# Substitutions in a minibinder against a Sporomusaceae putative Se/S carrier protein

Target sequence: MTAGVKSSGTEHYDWLISFASVHQAIKAEKILVQAGIKVTAMPTPREIDISCGQCLLIAAGDEAAAFKLFAAGQVRWAKLYRRTLAQGPGGPVKIYERVSENTQL

Starting binder sequence: GEVEIIRDKKKNELELILRDENGNPLKIVRLKLKRILSRRDLIEIVNEVLDEFAEKGERDPRDFFRELLRRIIERYERRNQ

The predicted pose of the binder on its target:
């Protein structure tokens, strides 16, 4: 059994990006894959955004490149969350911090 | 059990969710605070409880969730004294 990561201010984290529609999430995923950016598609947690069933995860450090590509490709992203991960008793601990919201939709 | 915490400074909300092994919510607690805890304070509390549970060999996710919530409320009350 693996204990959680214990590092002050430097937990494991990635970025969760939500979209206005599944079509936009698919478009975004394609753009990122074509640019060589590792991306994981997953169901959107309902407590985060109930309007779209698919969100994307990208690694810490890829956000600047990803959003530059989204702007160039006119991708309609909705919200950006920082997701911090640790391992707790009986399962993961996930901390979501909403850091941005697209107001130009 | 998975634990999710959603922090939204603009809404002044902290939402905590305990899920079973199938992903179904067992407990949902939403705290609407006048001034929510900083991201740093929240992470410190989580790590403190994780460390204590690991040291004591405690594994019950319901006990973990309860202790986490207690410490969040305690830290909030201390900051408002």
């Amino acid at each position: 059994m693996t204990a959680g990561v214990k590092s002050s201010g430097t937990e494991h984290y990635d970025w969760l990006i939500s979209f206005a529609s599944v079509h936009q999430a698919i478009k975004a995923e394609k753009i990122l894959v074509q640019a060589g950016i590792k991306v994981t598609a997953m169901p959107t947690p309902r407590e985060i955004d109930i309007s779209c069933g698919q969100c994307l995860l990208i690694a810490a450090g890829d956000e600047a490149a990803a959003f530059k590509l989204f702007a160039a490709g006119q991708v309609r992203w909705a919200k950006l969350y920082r997701r911090t991960l640790a391992q707790g008793p009986g399962g993961p601990v996930k901390i979501y911090e909403r850091v941005s919201e697209n107001t130009q939709l | 059990g998975e634990v999710e915490i959603i922090r939204d400074k603009k809404k002044n909300e902290l939402e905590l969710i305990l899920r079973d092994e199938n992903g179904n919510p067992l407990k949902i607690v939403r705290l609407k605070l006048k001034r929510i805890l900083s991201r740093r304070d929240l992470i410190e509390i989580v790590n403190e409880v994780l460390d204590e549970f690991a040291e004591k060999g405690e594994r019950d996710p319901r006990d973990f969730f309860r202790e986490l919530l207690r410490r969040i409320i305690e830290r909030y009350e201390r900051r408002n004294q």

The target is a putative Se/S carrier protein-like domain-containing protein from Sporomusaceae, and the binder is an 81-residue minibinder. All structures and binding effects here are computed, not observed.

In the starting design, the binder's first strand pairs with a target strand: binder Val3, Ile5 and Arg7 make backbone hydrogen bonds along target Pro92, Lys94, Tyr96 and Arg98. The binder's first two strands also meet a target loop at Glu47. Its helices reach target Lys6, Thr84, Pro89, Val93, Ile95 and Glu97. This design is the initial running best.

Trial 1. The I5M/D8Y variant is predicted to associate with the target far less readily than the running best. Binder Ile5 normally rests against target Ile95, and binder Asp8 forms a salt bridge with target Arg98. Tyrosine removes that charge and methionine is more flexible than isoleucine, but the variant has no reliable modelled position, and either change could be responsible.

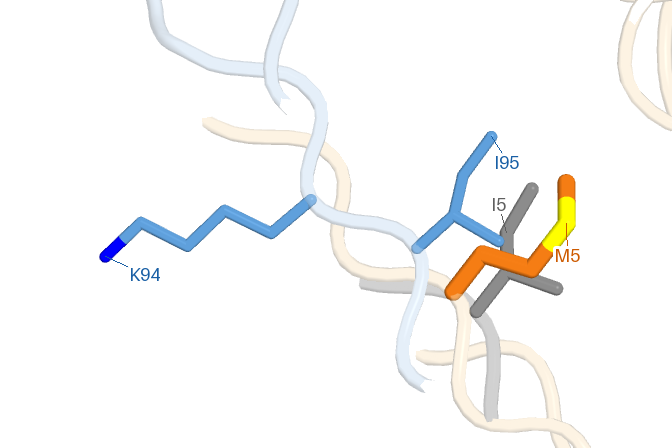
I5M overlaid on the earlier pose, with the old side chain gray, the new one orange, and target Lys94 and Ile95 blue. In every panel, a dashed line is a polar contact in that particular model; some don't hold up in repeat predictions, and the text doesn't count them.

Trial 2. I17R/F64Y pushes predicted binding sharply downward. Ile17, on the binder's second strand, lies against target Glu47, while Phe64, on its second helix, touches target Pro89 and Val93. Arginine could in principle pair with the glutamate, whereas tyrosine's hydroxyl may suit its nonpolar neighbours poorly. The modelled complex is too uncertain to confirm either idea.

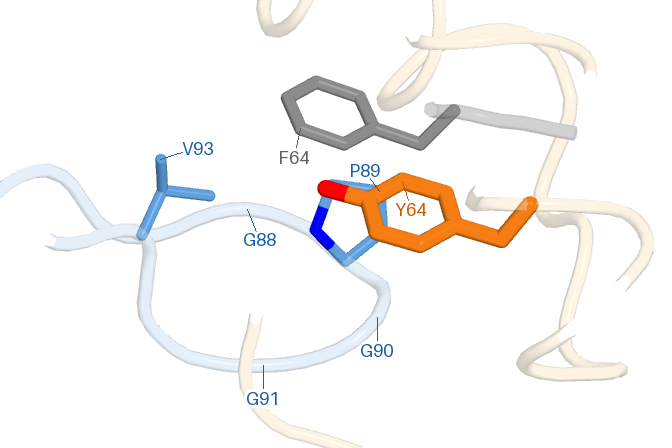
F64Y beside target Gly88 to Gly91 and Val93.

Trial 3. The bottom line on E2V/I5E is much poorer predicted binding, with no dependable pose. Valine cannot keep binder Glu2's salt bridge with target Lys94, and glutamate puts a charge where binder Ile5 meets nonpolar target Ile95. Both are plausible costs.

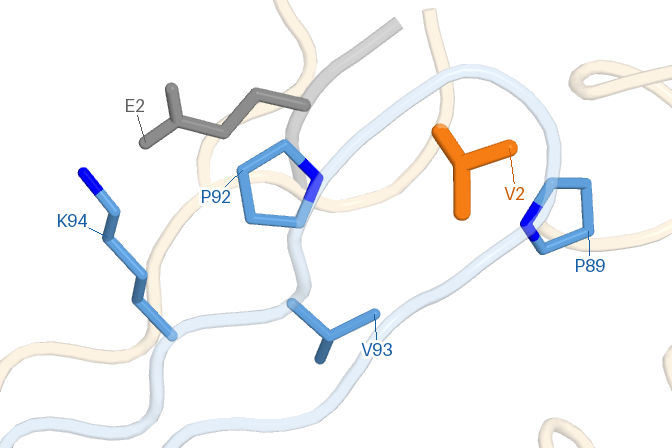
E2V overlaid on the earlier pose, near target Pro89, Pro92, Val93 and Lys94.

Trial 4. With V3Y/I17Y built in, the target is expected to find the binder a far looser partner. Binder Val3 makes backbone bonds to target Pro92 and Lys94, and binder Ile17 contacts target Glu47. Two bulky rings may crowd these sites, although the variant cannot be placed well enough to tell.

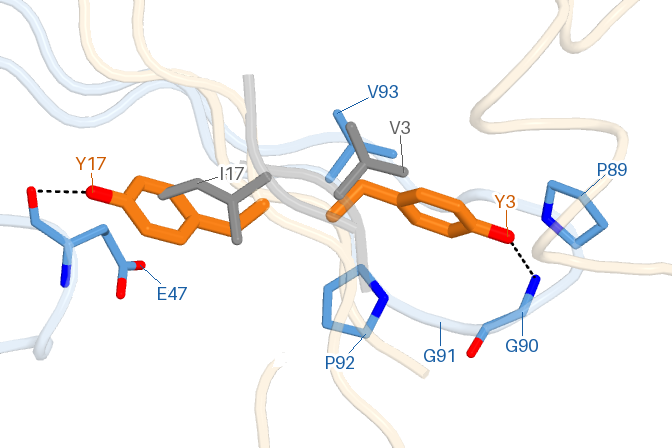
V3Y/I17Y with target Glu47 and Pro89 to Val93.

Trial 5. The N80L variant and the running best are predicted to bind about equally. Position 80, on the binder's second helix, makes no lasting target contact as either residue. Elsewhere, the salt bridge from binder Asp51 to target Lys6 disappears without evident cost. The substitution is not kept.

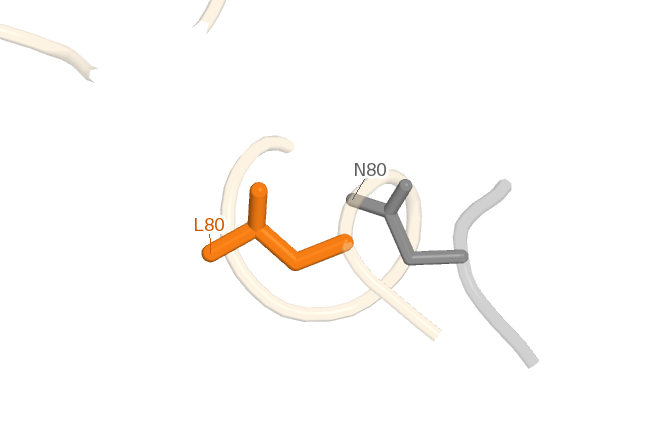
N80L, with no target residue close enough to draw.

Trial 6. The V3Q/L50T variant is computed to associate far less readily, and its placement is unresolved. Binder Val3 belongs to the paired strand, and Leu50, on the binder's first helix, grazes target Ala86 to Pro89. Both replacements are polar, so lost nonpolar packing, against the target or within the binder, is a possible cause.

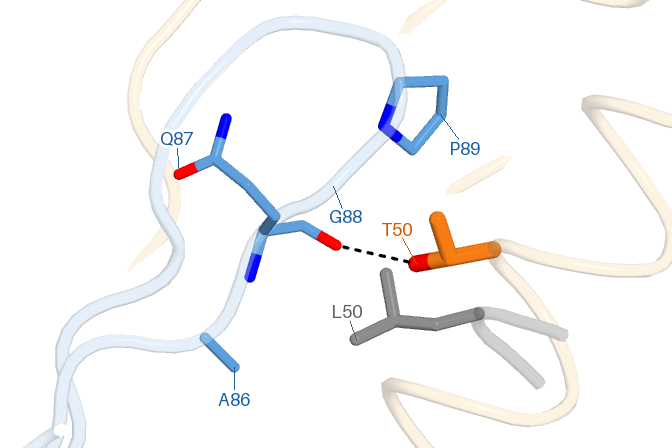
L50T beside target Ala86 to Pro89.

Trial 7. L50I/D51E moves predicted binding essentially nowhere. Binder Ile50 settles against target Gly88, while binder Val3 and Phe53 gain contacts with target Val93 and Pro89, respectively. Binder Glu51 keeps aspartate's charge but loses its salt bridge to target Lys6. These changes may cancel or may each matter little, and the pair is not kept.

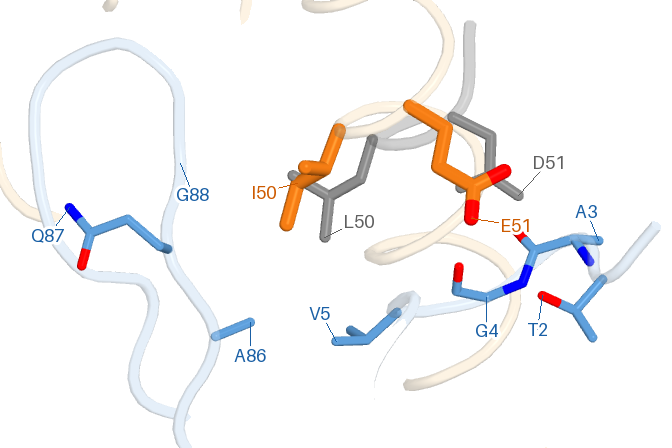
L50I/D51E with target Thr2 to Val5 and Ala86 to Gly88.

Trial 8. For I5F/D8P, the prediction is much poorer binding, without a trustworthy pose. Phenylalanine enlarges the side chain facing target Ile95. Proline removes binder Asp8's charge pairing with target Arg98 and, with its constrained backbone and missing amide hydrogen, could distort the strand. This trial alone cannot separate the two.

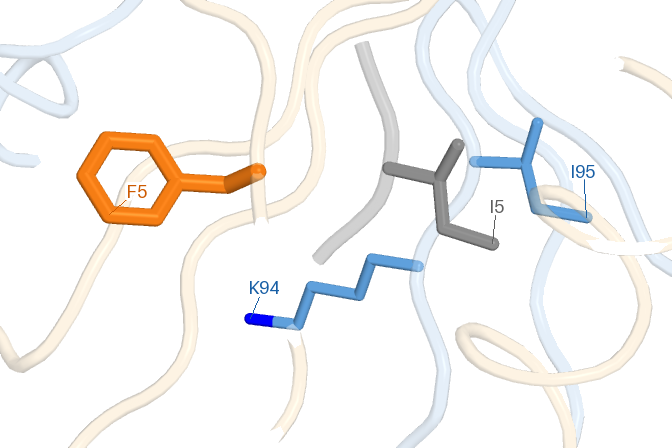
I5F overlaid on the earlier pose, near target Lys94 and Ile95.

Trial 9. If R7E/F53D is introduced, the target is predicted to find the binder a looser partner. Binder position 7 keeps its backbone bonds to target Tyr96 and Arg98, but its salt bridge with target Glu97 becomes a meeting of two negative charges. Binder Asp53 contacts target Pro89, which phenylalanine only brushes, and the bridge to target Lys6 is lost. Repulsion is a likely contributor, though placing a charge against proline may also cost.

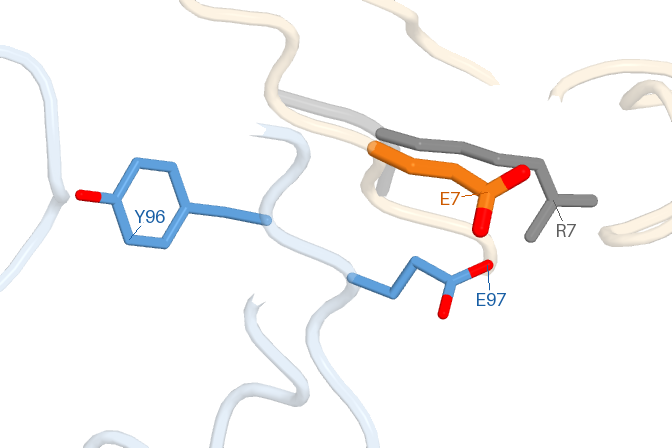
R7E beside target Tyr96 and Glu97.

Trial 10. Set against the running best, the I17P/R59Y variant is modelled to bind far more weakly. Proline replaces the binder isoleucine next to target Glu47 and may disrupt the second strand. Binder Arg59, in a loop, only skims target Pro89 and Gly90. No clear bound arrangement emerges, so the cause stays open.

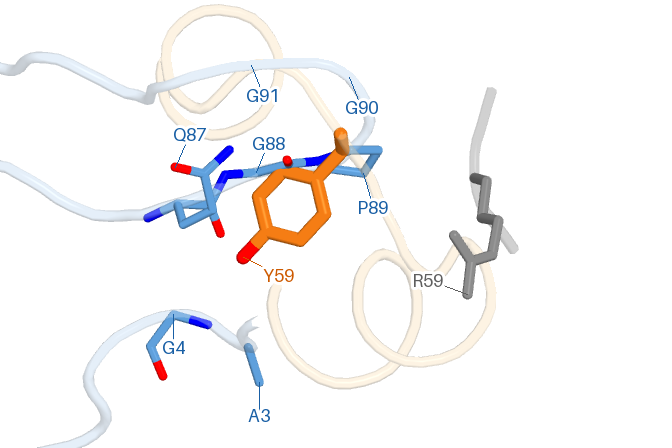
R59Y overlaid on the earlier pose, near target Ala3, Gly4 and Gln87 to Gly91.

Trial 11. The I28K/P61M variant is predicted to associate more readily than the running best. On the binder's third strand, Ile28 hardly reaches target Glu47, whereas lysine lies against it and forms a salt bridge. On the second helix, binder Pro61 just brushes target Pro89, whereas the longer methionine covers target Gly88 to Gly91. Binder Phe53 also closes on target Pro89, and the bridge to target Lys6 is lost. Charge pairing, loop coverage or both could explain the gain, and the pair is carried forward.

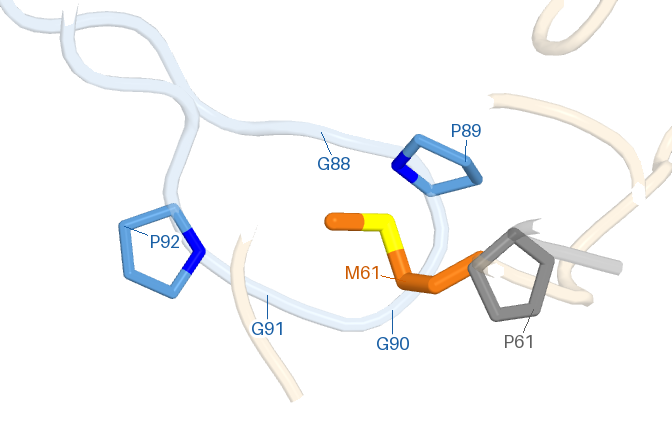
P61M beside target Gly88 to Pro92.

Trial 12. I5F alone leaves predicted binding about where it is. The backbone bonds hold and the ring touches target Val93 as well as Ile95, but binder Val46 loses target Ile95 and binder Met61 loses target Gly88. Packing seems to be redistributed, and the substitution is not kept. Its tolerance here points to D8P as the likelier problem in trial 8, although the surrounding design differs.

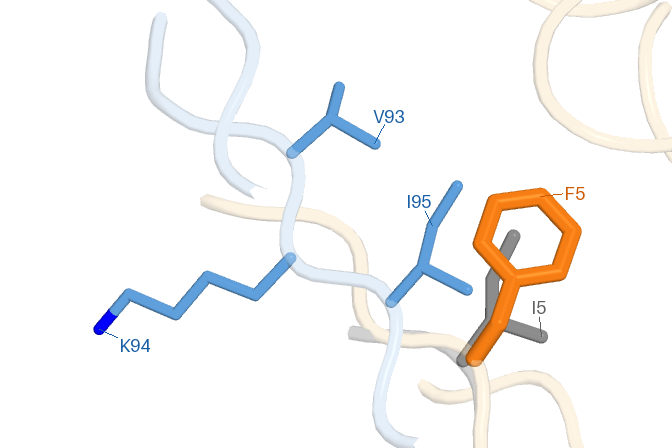
I5F beside target Val93, Lys94 and Ile95.

Trial 13. The bottom line on F64L is improved predicted binding. Binder Phe64 sits against target Pro89 and Val93, while leucine only grazes the latter. Elsewhere, binder Ile5 and Val46 gain target Val93, binder Ile43 gains target Thr84, and binder Met61 loses target Gly88 and Pro89. Leucine's own contacts do not explain the result, but a smaller side chain may let its neighbours settle closer. F64L joins the running best.

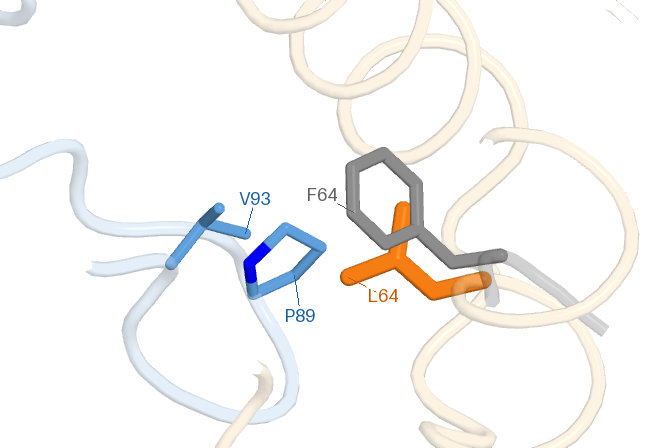
F64L with target Pro89 and Val93.

Trial 14. With I43S/R59L, the binder is expected to be a far looser partner, and it has no credible pose. In the running best, Ile43 on the binder's first helix contacts target Thr84, and binder Arg59 now rests on target Pro89. Serine gives up nonpolar bulk, while leucine gives up reach and charge. Either loss could matter.

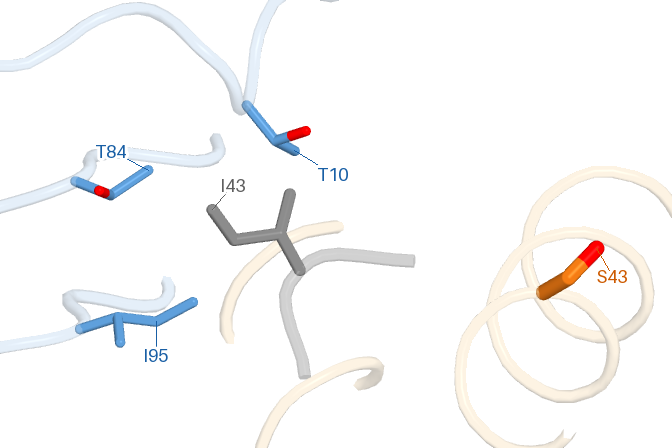
I43S overlaid on the earlier pose, near target Thr10, Thr84 and Ile95.

Trial 15. Compared with the running best, the I5T variant is predicted to bind far more weakly and cannot be reliably positioned. Binder Ile5 lies against target Val93 and Ile95 in the middle of the strand pairing. Threonine also suits strands but is smaller and polar. Since phenylalanine is tolerated, this position appears to need a sizeable hydrophobic side chain.

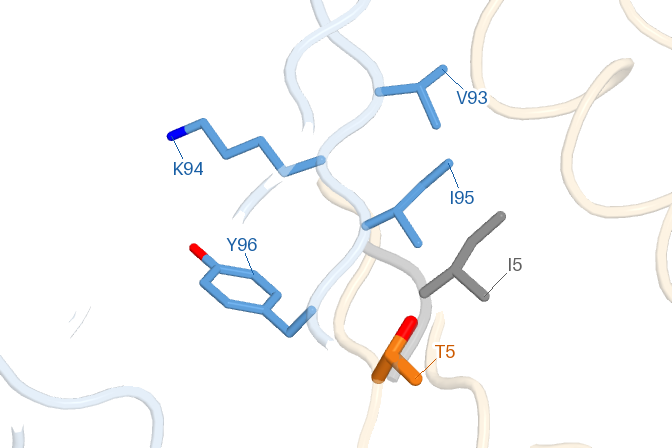
I5T overlaid on the earlier pose, near target Val93 to Tyr96.

Trial 16. The I43F/N80L variant is computed to associate more readily than the running best. Where binder Ile43 touches only target Thr84, phenylalanine spans target Thr10, Thr84, Ile95 and Glu97, although binder Val46 loses target Val93 and binder Leu50 loses target Gly88. Binder Leu80 still has no stable target contact and changes little in trial 5, so the broad ring probably supplies the gain. Both substitutions are kept.

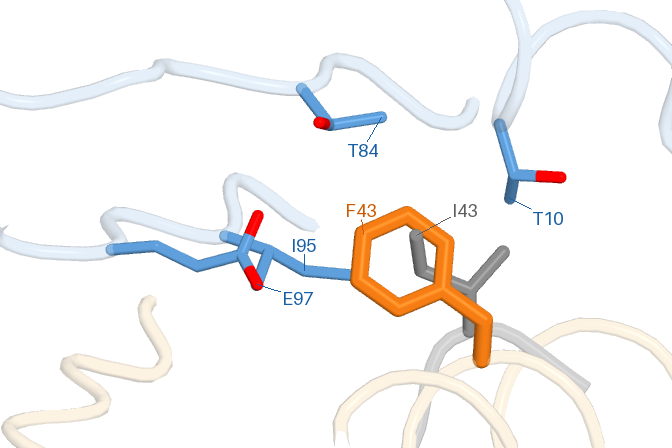
I43F among target Thr10, Thr84, Ile95 and Glu97.

The best design overall carries I28K/I43F/P61M/F64L/N80L. It is predicted to bind far better than the starting design, and its interface is modelled with confidence.

Final binder sequence: GEVEIIRDKKKNELELILRDENGNPLKKVRLKLKRILSRRDLFEIVNEVLDEFAEKGERDMRDLFRELLRRIIERYERRLQ

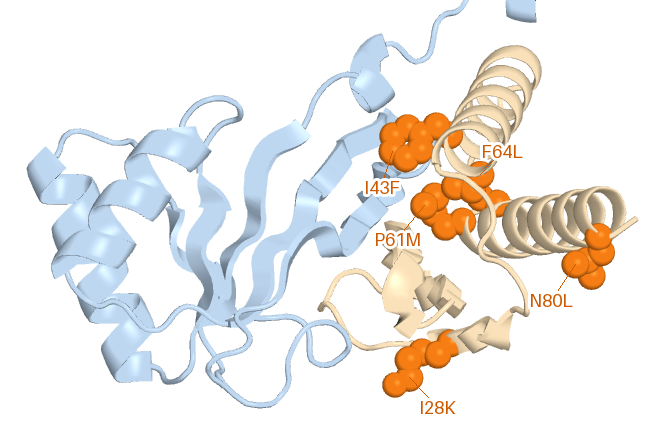
The final complex, with the target pale blue, the binder pale orange and the substituted side chains as orange spheres.

The predictions favor a binder whose positions 3, 5 and 7 pair their backbone with the target strand from Pro92 to Arg98. Binder position 5 calls for a substantial hydrophobic residue, such as isoleucine or phenylalanine, against target Ile95. Complementary charges surround this pairing: binder Glu2 faces target Lys94, binder Asp8 faces target Arg98, binder Arg7 and Arg39 meet target Glu97, and binder Arg19 and Lys28 meet target Glu47.

On the binder's helices, the predictions favor an aromatic ring at 43 and leucine over phenylalanine at 64. Methionine at 61, lying along the target's glycine-rich turn, is supported only together with binder Lys28. The clearest thing to avoid is a small polar residue at binder position 5. Paired substitutions also argue, less directly, against proline in the binder's contacting strands, a negative charge facing target Glu97, and polar replacements at binder positions 3, 43, 50 and 53.